A loop that mixes charged side chains, exposed backbone and hydrophobic groups asks a binder to supply polar partners and nonpolar packing side by side. Such a loop ran through this site on a Bacillota glycerol dehydratase, the target of an antibody Fv. All structures and binding effects described here were predicted by a model, not measured.

Target sequence: MIIKKPSIFIYTNEPDSAALKETCAGIEEEGLFFELKEMEKSALDELAWHAANDSMLGSGIGIRGNHIALQMRGLDKGYNIQSYQNPTKEQCRKLGANSARAIKKLAFKE

Starting design: VH: DVQLQESGPGLVKPSQSLSLTCTVTGYSITSYGLYNWIRQFPGNKLEWMGYIESKGIIAYNPSLKSRISITRDTSKNQFFLQLNSVTTEDTATYYCAILQTKDQYWGQGTLVTVSA VL: DIVLTQSPTIMSVSPGEKVTLTCSASSSVMKVLLYWYQQKPGSSPKVWIYSASKLASGVPARFSGSGSGTSYSLTISSMEAEDAASYFCLQRGPFSNTFGGGTKLELK

Numbering is sequential along each chain. Binder residues are marked VH or VL, and unmarked residues belong to the target.

## Variant 1

VH Thr101Leu was paired with VL Gly93Thr. The original threonine hydrogen-bonded to the Asp76 backbone and lay against Asp76 and Tyr79, while the glycine grazed Met72. The pair was predicted to be strongly affinity-reducing and was dropped. No reliable binding arrangement emerged, so neither replacement could be singled out.

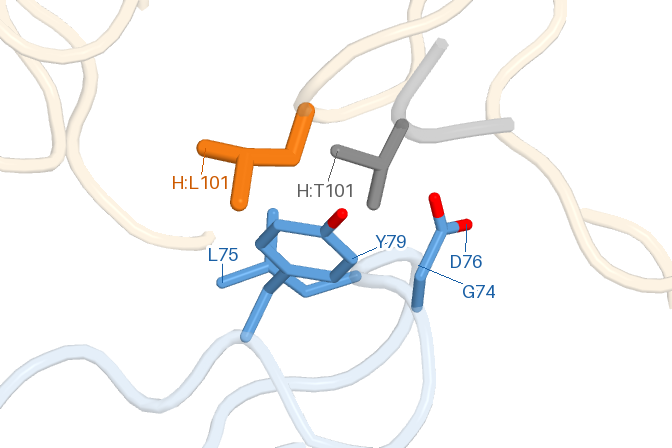
VH Thr101Leu near Asp76 and Tyr79, with the old side chain gray, the new one orange and target residues blue. Dashes in these pictures mark polar contacts in a single prediction; the discussion ignores those that don't recur across predictions.

## Variant 2

VH Tyr32Phe came with VH Glu53Asp. The tyrosine contacted Trp49 and Gly74 and hydrogen-bonded to the Gly74 and Leu75 backbone; the glutamate rested against Arg73. The modelled complex was likely tighter than with the starting design, and both replacements were kept. Phenylalanine traded those hydrogen bonds for added packing against Leu75 and Asp76, and the shorter aspartate formed a salt bridge with Arg73. Either could have supplied the gain.

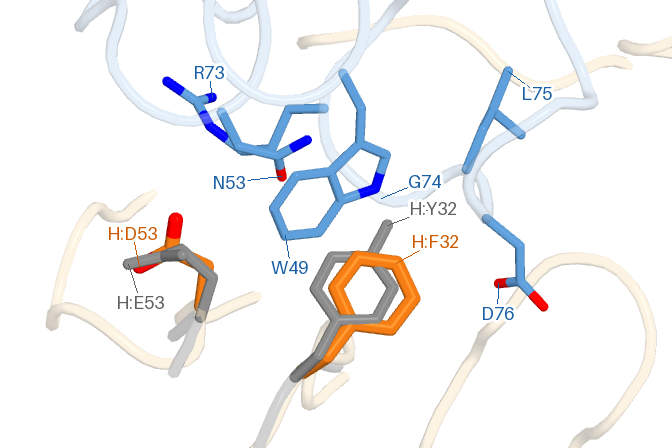
VH Tyr32Phe and VH Glu53Asp near Trp49, Arg73 and Gly74.

## Variant 3

VH Phe32Tyr restored the hydroxyl to the ring lying against Trp49 and Gly74 through Asp76, while VH Leu99Phe enlarged a residue that skimmed Gly74. Grafting both onto the best design so far loosened its predicted grip, and neither was kept. Tyrosine regained its backbone hydrogen bonds and also bonded to Asp76, while VH Phe99 still only skimmed Gly74. These contacts did not clearly explain the loss.

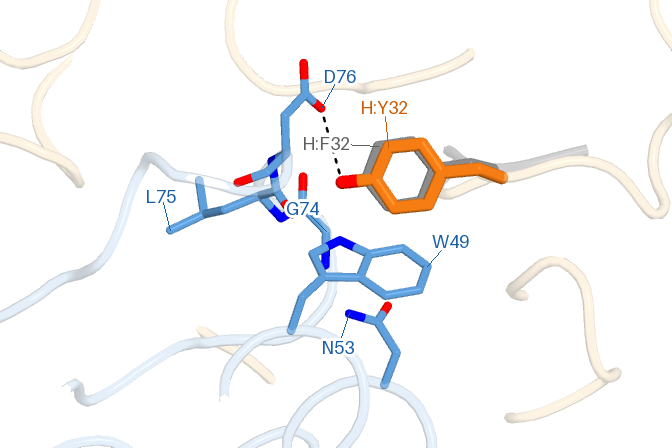
VH Phe32Tyr near Trp49, Gly74, Leu75 and Asp76.

## Variant 4

VL Ser28Thr and VL Tyr35Lys changed residues with marginal contacts, the serine to Phe108 and Glu110, the tyrosine to Leu75. With both applied, predicted binding was reduced, and they were discarded. Threonine remained peripheral, and lysine found no lasting target partner. VL Leu33 lost contact with Ile81, so the tyrosine may have helped support its own loop.

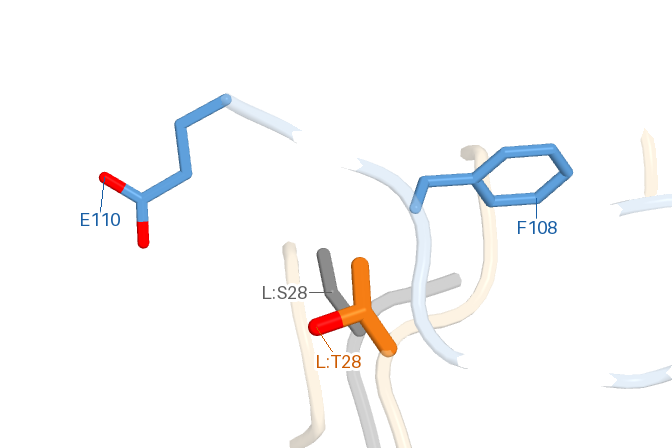
VL Ser28Thr near Phe108 and Glu110.

## Variant 5

VH Tyr51Phe removed a hydroxyl bonded to Arg73, and VL Ser96Ala trimmed a residue touching Lys105. Computed binding stayed about level, and the pair was not adopted. The ring still lay against Arg73, which gained a hydrogen bond to the VL Pro94 backbone, while alanine scarcely reached Lys105. Both hydroxyls appeared dispensable here.

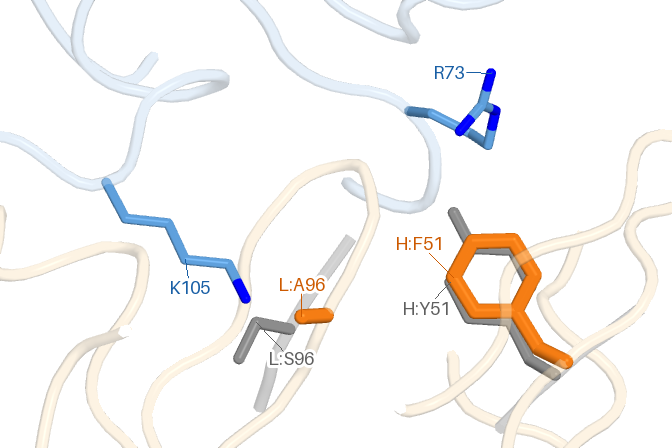
VH Tyr51Phe and VL Ser96Ala with Arg73 and Lys105.

## Variant 6

VL Ser51Thr added a methyl group to a residue that only brushed Tyr79. Given this replacement, the variant was expected to surpass the best design so far, and it was carried forward. Threonine settled against Tyr79, and VL Val32 gained contact with Leu75. The methyl probably filled space beside the aromatic ring.

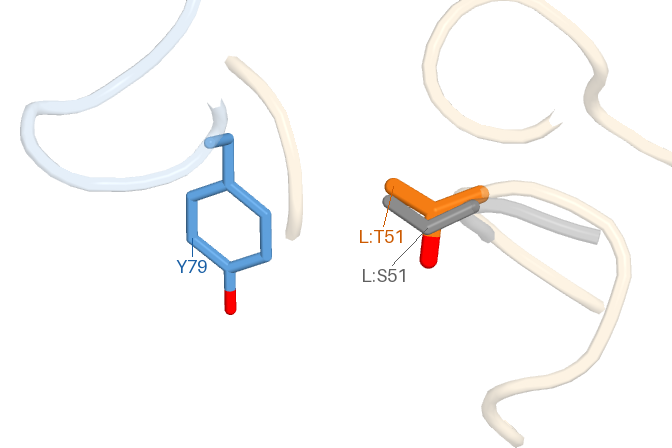
VL Ser51Thr beside Tyr79.

## Variant 7

VH Leu34Phe was combined with VH Tyr51Glu. The leucine contacted Arg73 and Gly74, and the tyrosine both packed against and hydrogen-bonded to Arg73. The combination was predicted to be affinity-reducing and was set aside. Phenylalanine kept the leucine's contacts and glutamate formed a salt bridge with Arg73, but VH Ile57 lost Arg73 and VH Phe32 lost Gly74 and Leu75. The charge pair apparently could not offset the disturbed packing.

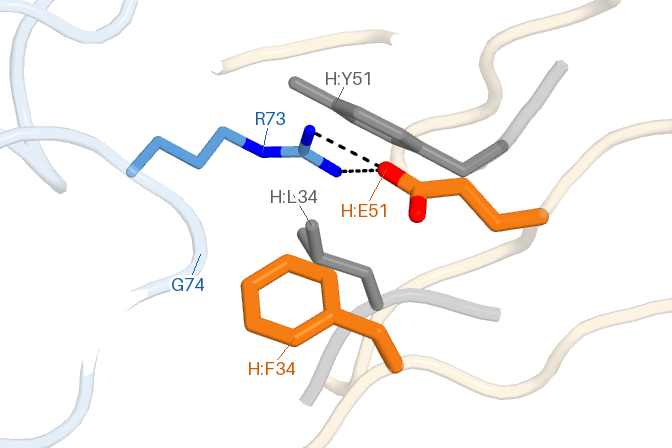
VH Leu34Phe and VH Tyr51Glu near Arg73 and Gly74.

## Variant 8

VH Leu34Ile reshaped the side chain against Arg73 and Gly74, and VL Ser28Ala replaced a serine just within reach of Glu110. The modelled complex was likely about as tight as before, and neither replacement was retained. Isoleucine made only faint contact, whereas the alanine backbone hydrogen-bonded to that of Phe108. Gains and losses may have cancelled.

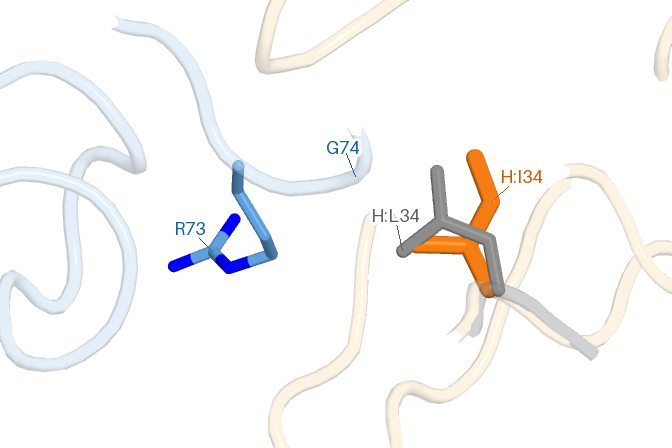
VH Leu34Ile near Arg73 and Gly74.

## Variant 9

VL Leu33Trp accompanied VL Ser96Trp. The leucine sat among Met72, Ile81 and Phe108, and the serine met Lys105. Adding both to the best design so far weakened its computed hold, so they were dropped. VL Trp33 contacted Met72 and Leu75 but not Ile81 or Phe108, and VL Trp96 stayed against Lys105. VH packing around Arg73 and Gly74 also thinned, suggesting that the extra bulk shifted the interface.

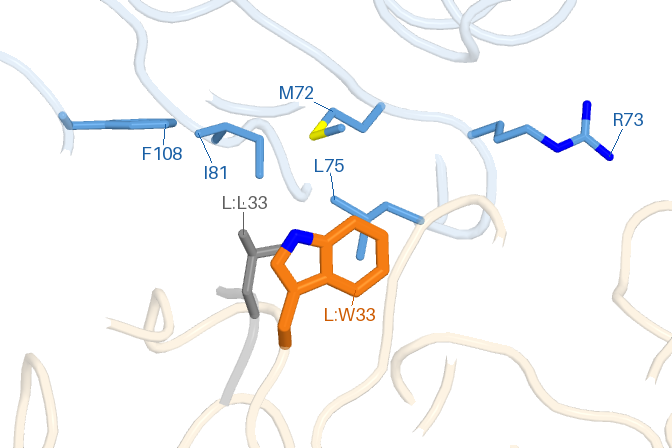
VL Leu33Trp among Met72, Leu75, Ile81 and Phe108.

## Variant 10

VH Phe32Trp enlarged the ring against Trp49 and Gly74 through Asp76, while VL Met30Val shortened a residue touching Ile81, Gln82 and Phe108. With these applied, predicted binding was roughly maintained, and the best design so far stood. Tryptophan kept the ring's contacts and hydrogen-bonded to Asn53; valine no longer reached Gln82. Both may have been tolerated, or their effects may have balanced.

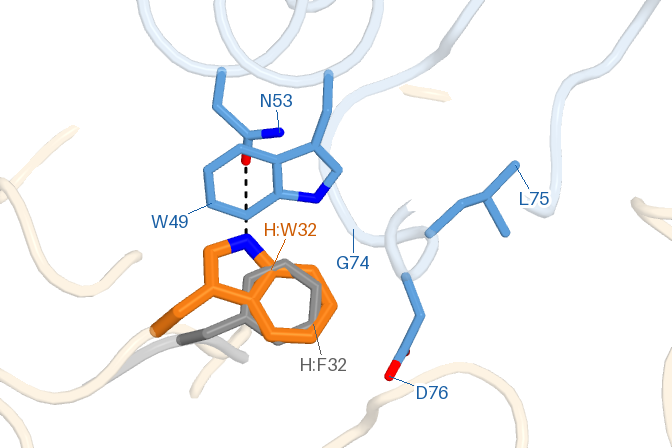
VH Phe32Trp near Trp49, Asn53 and Gly74.

## Variant 11

VL Leu33Ser changed the residue among Met72, Ile81 and Phe108, and VL Thr51Tyr the one against Tyr79. Predicted binding dropped sharply, and the variant was discarded. The binder could not be placed with confidence. Lost hydrophobic contact and crowding at Tyr79 were both plausible causes.

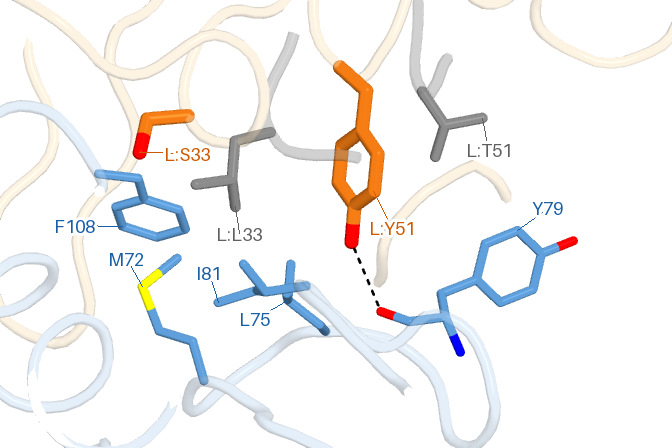
VL Leu33Ser and VL Thr51Tyr near Met72, Tyr79, Ile81 and Phe108.

## Variant 12

VH Gln100Arg was joined by VL Phe95Leu. The glutamine lightly touched Gly74 and Asp76, and the phenylalanine rested on Leu57. The variant was expected to bind better than the best design so far, and both replacements were kept. Arginine lay against Asp76 and formed a salt bridge with it, while leucine preserved the Leu57 contact. Charge pairing was a plausible contributor, though it was not tested alone.

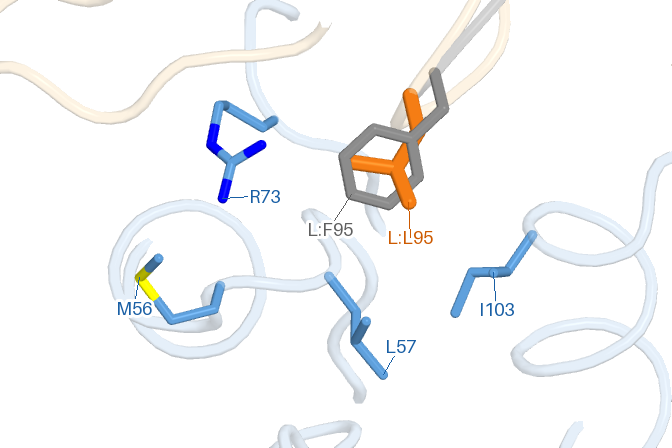
VL Phe95Leu near Met56, Leu57, Arg73 and Ile103.

## Variant 13

VH Phe32Arg replaced the ring spanning Trp49 and Gly74 through Asp76, and VL Arg92Trp replaced a hydrogen-bond donor to the Gly74 backbone. The prediction marked the pair as affinity-reducing, and it was not kept. VH Arg32 retained only Trp49, VL Trp92 packed against Met72, Gly74 and Leu75 without the hydrogen bond, and VH Thr101 lost hydrogen bonds to Asp76. A poorer fit to this loop probably outweighed the new packing.

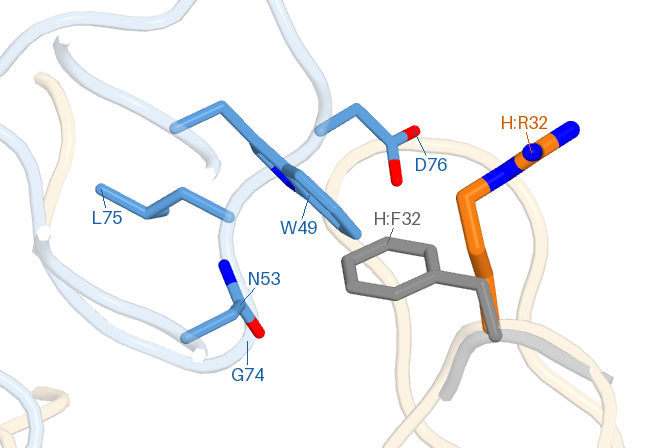
VH Phe32Arg near Trp49, Gly74 and Asp76.

## Variant 14

VH Phe32Tyr, at the ring against Trp49 and Gly74 through Asp76, came with VH Arg100Gly, which removed the salt bridge to Asp76. The modelled complex was likely little different in strength, and the pair was not adopted. Tyrosine hydrogen-bonded to Trp49, Asn53 and the Gly74 and Leu75 backbone, while glycine grazed Gly74 and VH Thr101 lost bonds to Asp76. Perhaps tyrosine compensated, or the salt bridge mattered little.

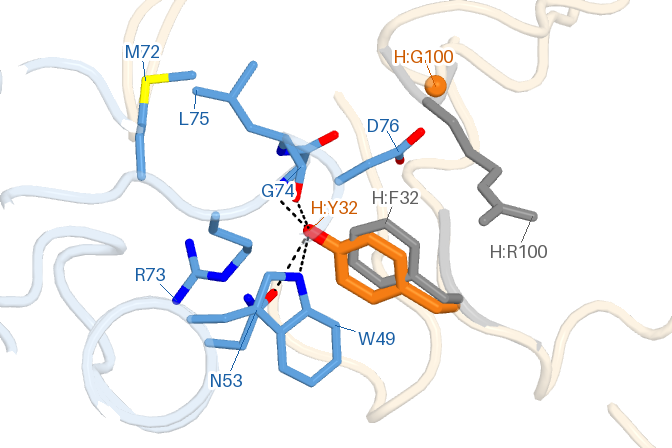
VH Phe32Tyr and VH Arg100Gly near Trp49, Asn53, Gly74 and Asp76.

## Variant 15

VL Tyr50Leu altered a framework residue against Tyr79, and VL Pro94Tyr a residue nestled among Gly58, Met72, Ala102 and Ile103. Grafting them onto the best design so far loosened its predicted grip, and both were dropped. Leucine made no stable target contact, whereas the new tyrosine kept the proline's partners, reached Ser59 and bonded to the Gln71 backbone. Losing aromatic packing on Tyr79 may have been costly, although contacts elsewhere shifted too.

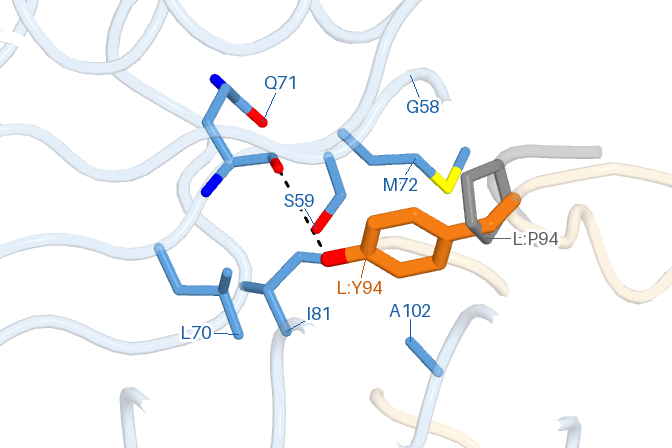
VL Pro94Tyr near Gly58, Ser59, Gln71, Met72 and Ala102.

## Variant 16

VL Pro94Ile alone changed the proline among Gly58, Met72, Ala102 and Ile103. With it applied, computed binding was about maintained, and proline stayed. Isoleucine gained Ser59 and gave up Ile103, suggesting that this spot could accept another nonpolar shape.

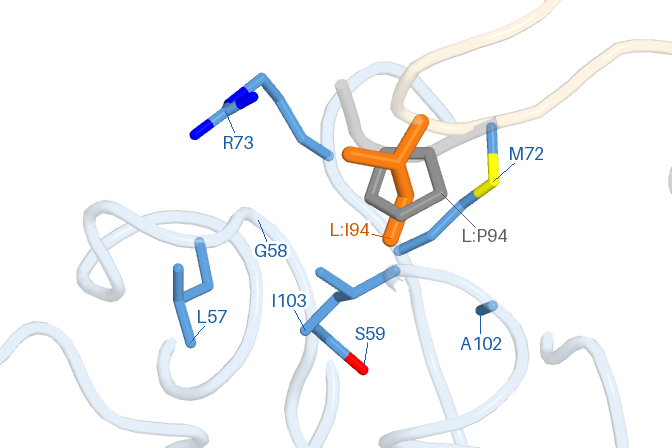
VL Pro94Ile near Gly58, Ser59, Met72, Ala102 and Ile103.

## The resulting design

Variant 12 was the best overall, carrying VH Tyr32Phe, VH Glu53Asp, VH Gln100Arg, VL Ser51Thr and VL Phe95Leu. It was predicted to bind far better than the start, with a confidently modelled interface.

Final design: VH: DVQLQESGPGLVKPSQSLSLTCTVTGYSITSFGLYNWIRQFPGNKLEWMGYIDSKGIIAYNPSLKSRISITRDTSKNQFFLQLNSVTTEDTATYYCAILRTKDQYWGQGTLVTVSA VL: DIVLTQSPTIMSVSPGEKVTLTCSASSSVMKVLLYWYQQKPGSSPKVWIYTASKLASGVPARFSGSGSGTSYSLTISSMEAEDAASYFCLQRGPLSNTFGGGTKLELK

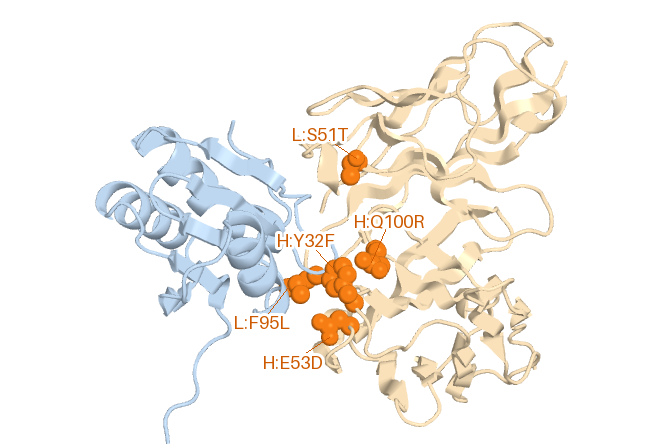
The final complex, with the target pale blue, the binder pale orange and side chains that differ from the start as orange spheres.

## What the predictions favored

Along the loop from Arg73 to Asp76, the predictions favored polar partners surrounded by packing. Arg73 paired with VH Asp53 amid VH Leu34, VH Ile57 and an aromatic ring at VH 51. Asp76 met VH Thr101 and VH Arg100, though the need for that arginine remained uncertain, and VL Arg92 bonded to the Gly74 backbone. An aromatic residue suited VH 32, with no ring clearly superior.

On the hydrophobic side, the predictions favored medium-sized nonpolar residues at VL 30, 32, 33, 94 and 95, with VL Tyr50 and VL Thr51 against Tyr79. That threonine was the only gain isolated to a single replacement.

The warnings all came from paired replacements and were therefore tentative. They argued against a very large or small polar residue at VL 33, charges in place of the rings at VH 32, VH 51 or VL 35, and giving up VH Thr101, VL Tyr50 or VL Arg92.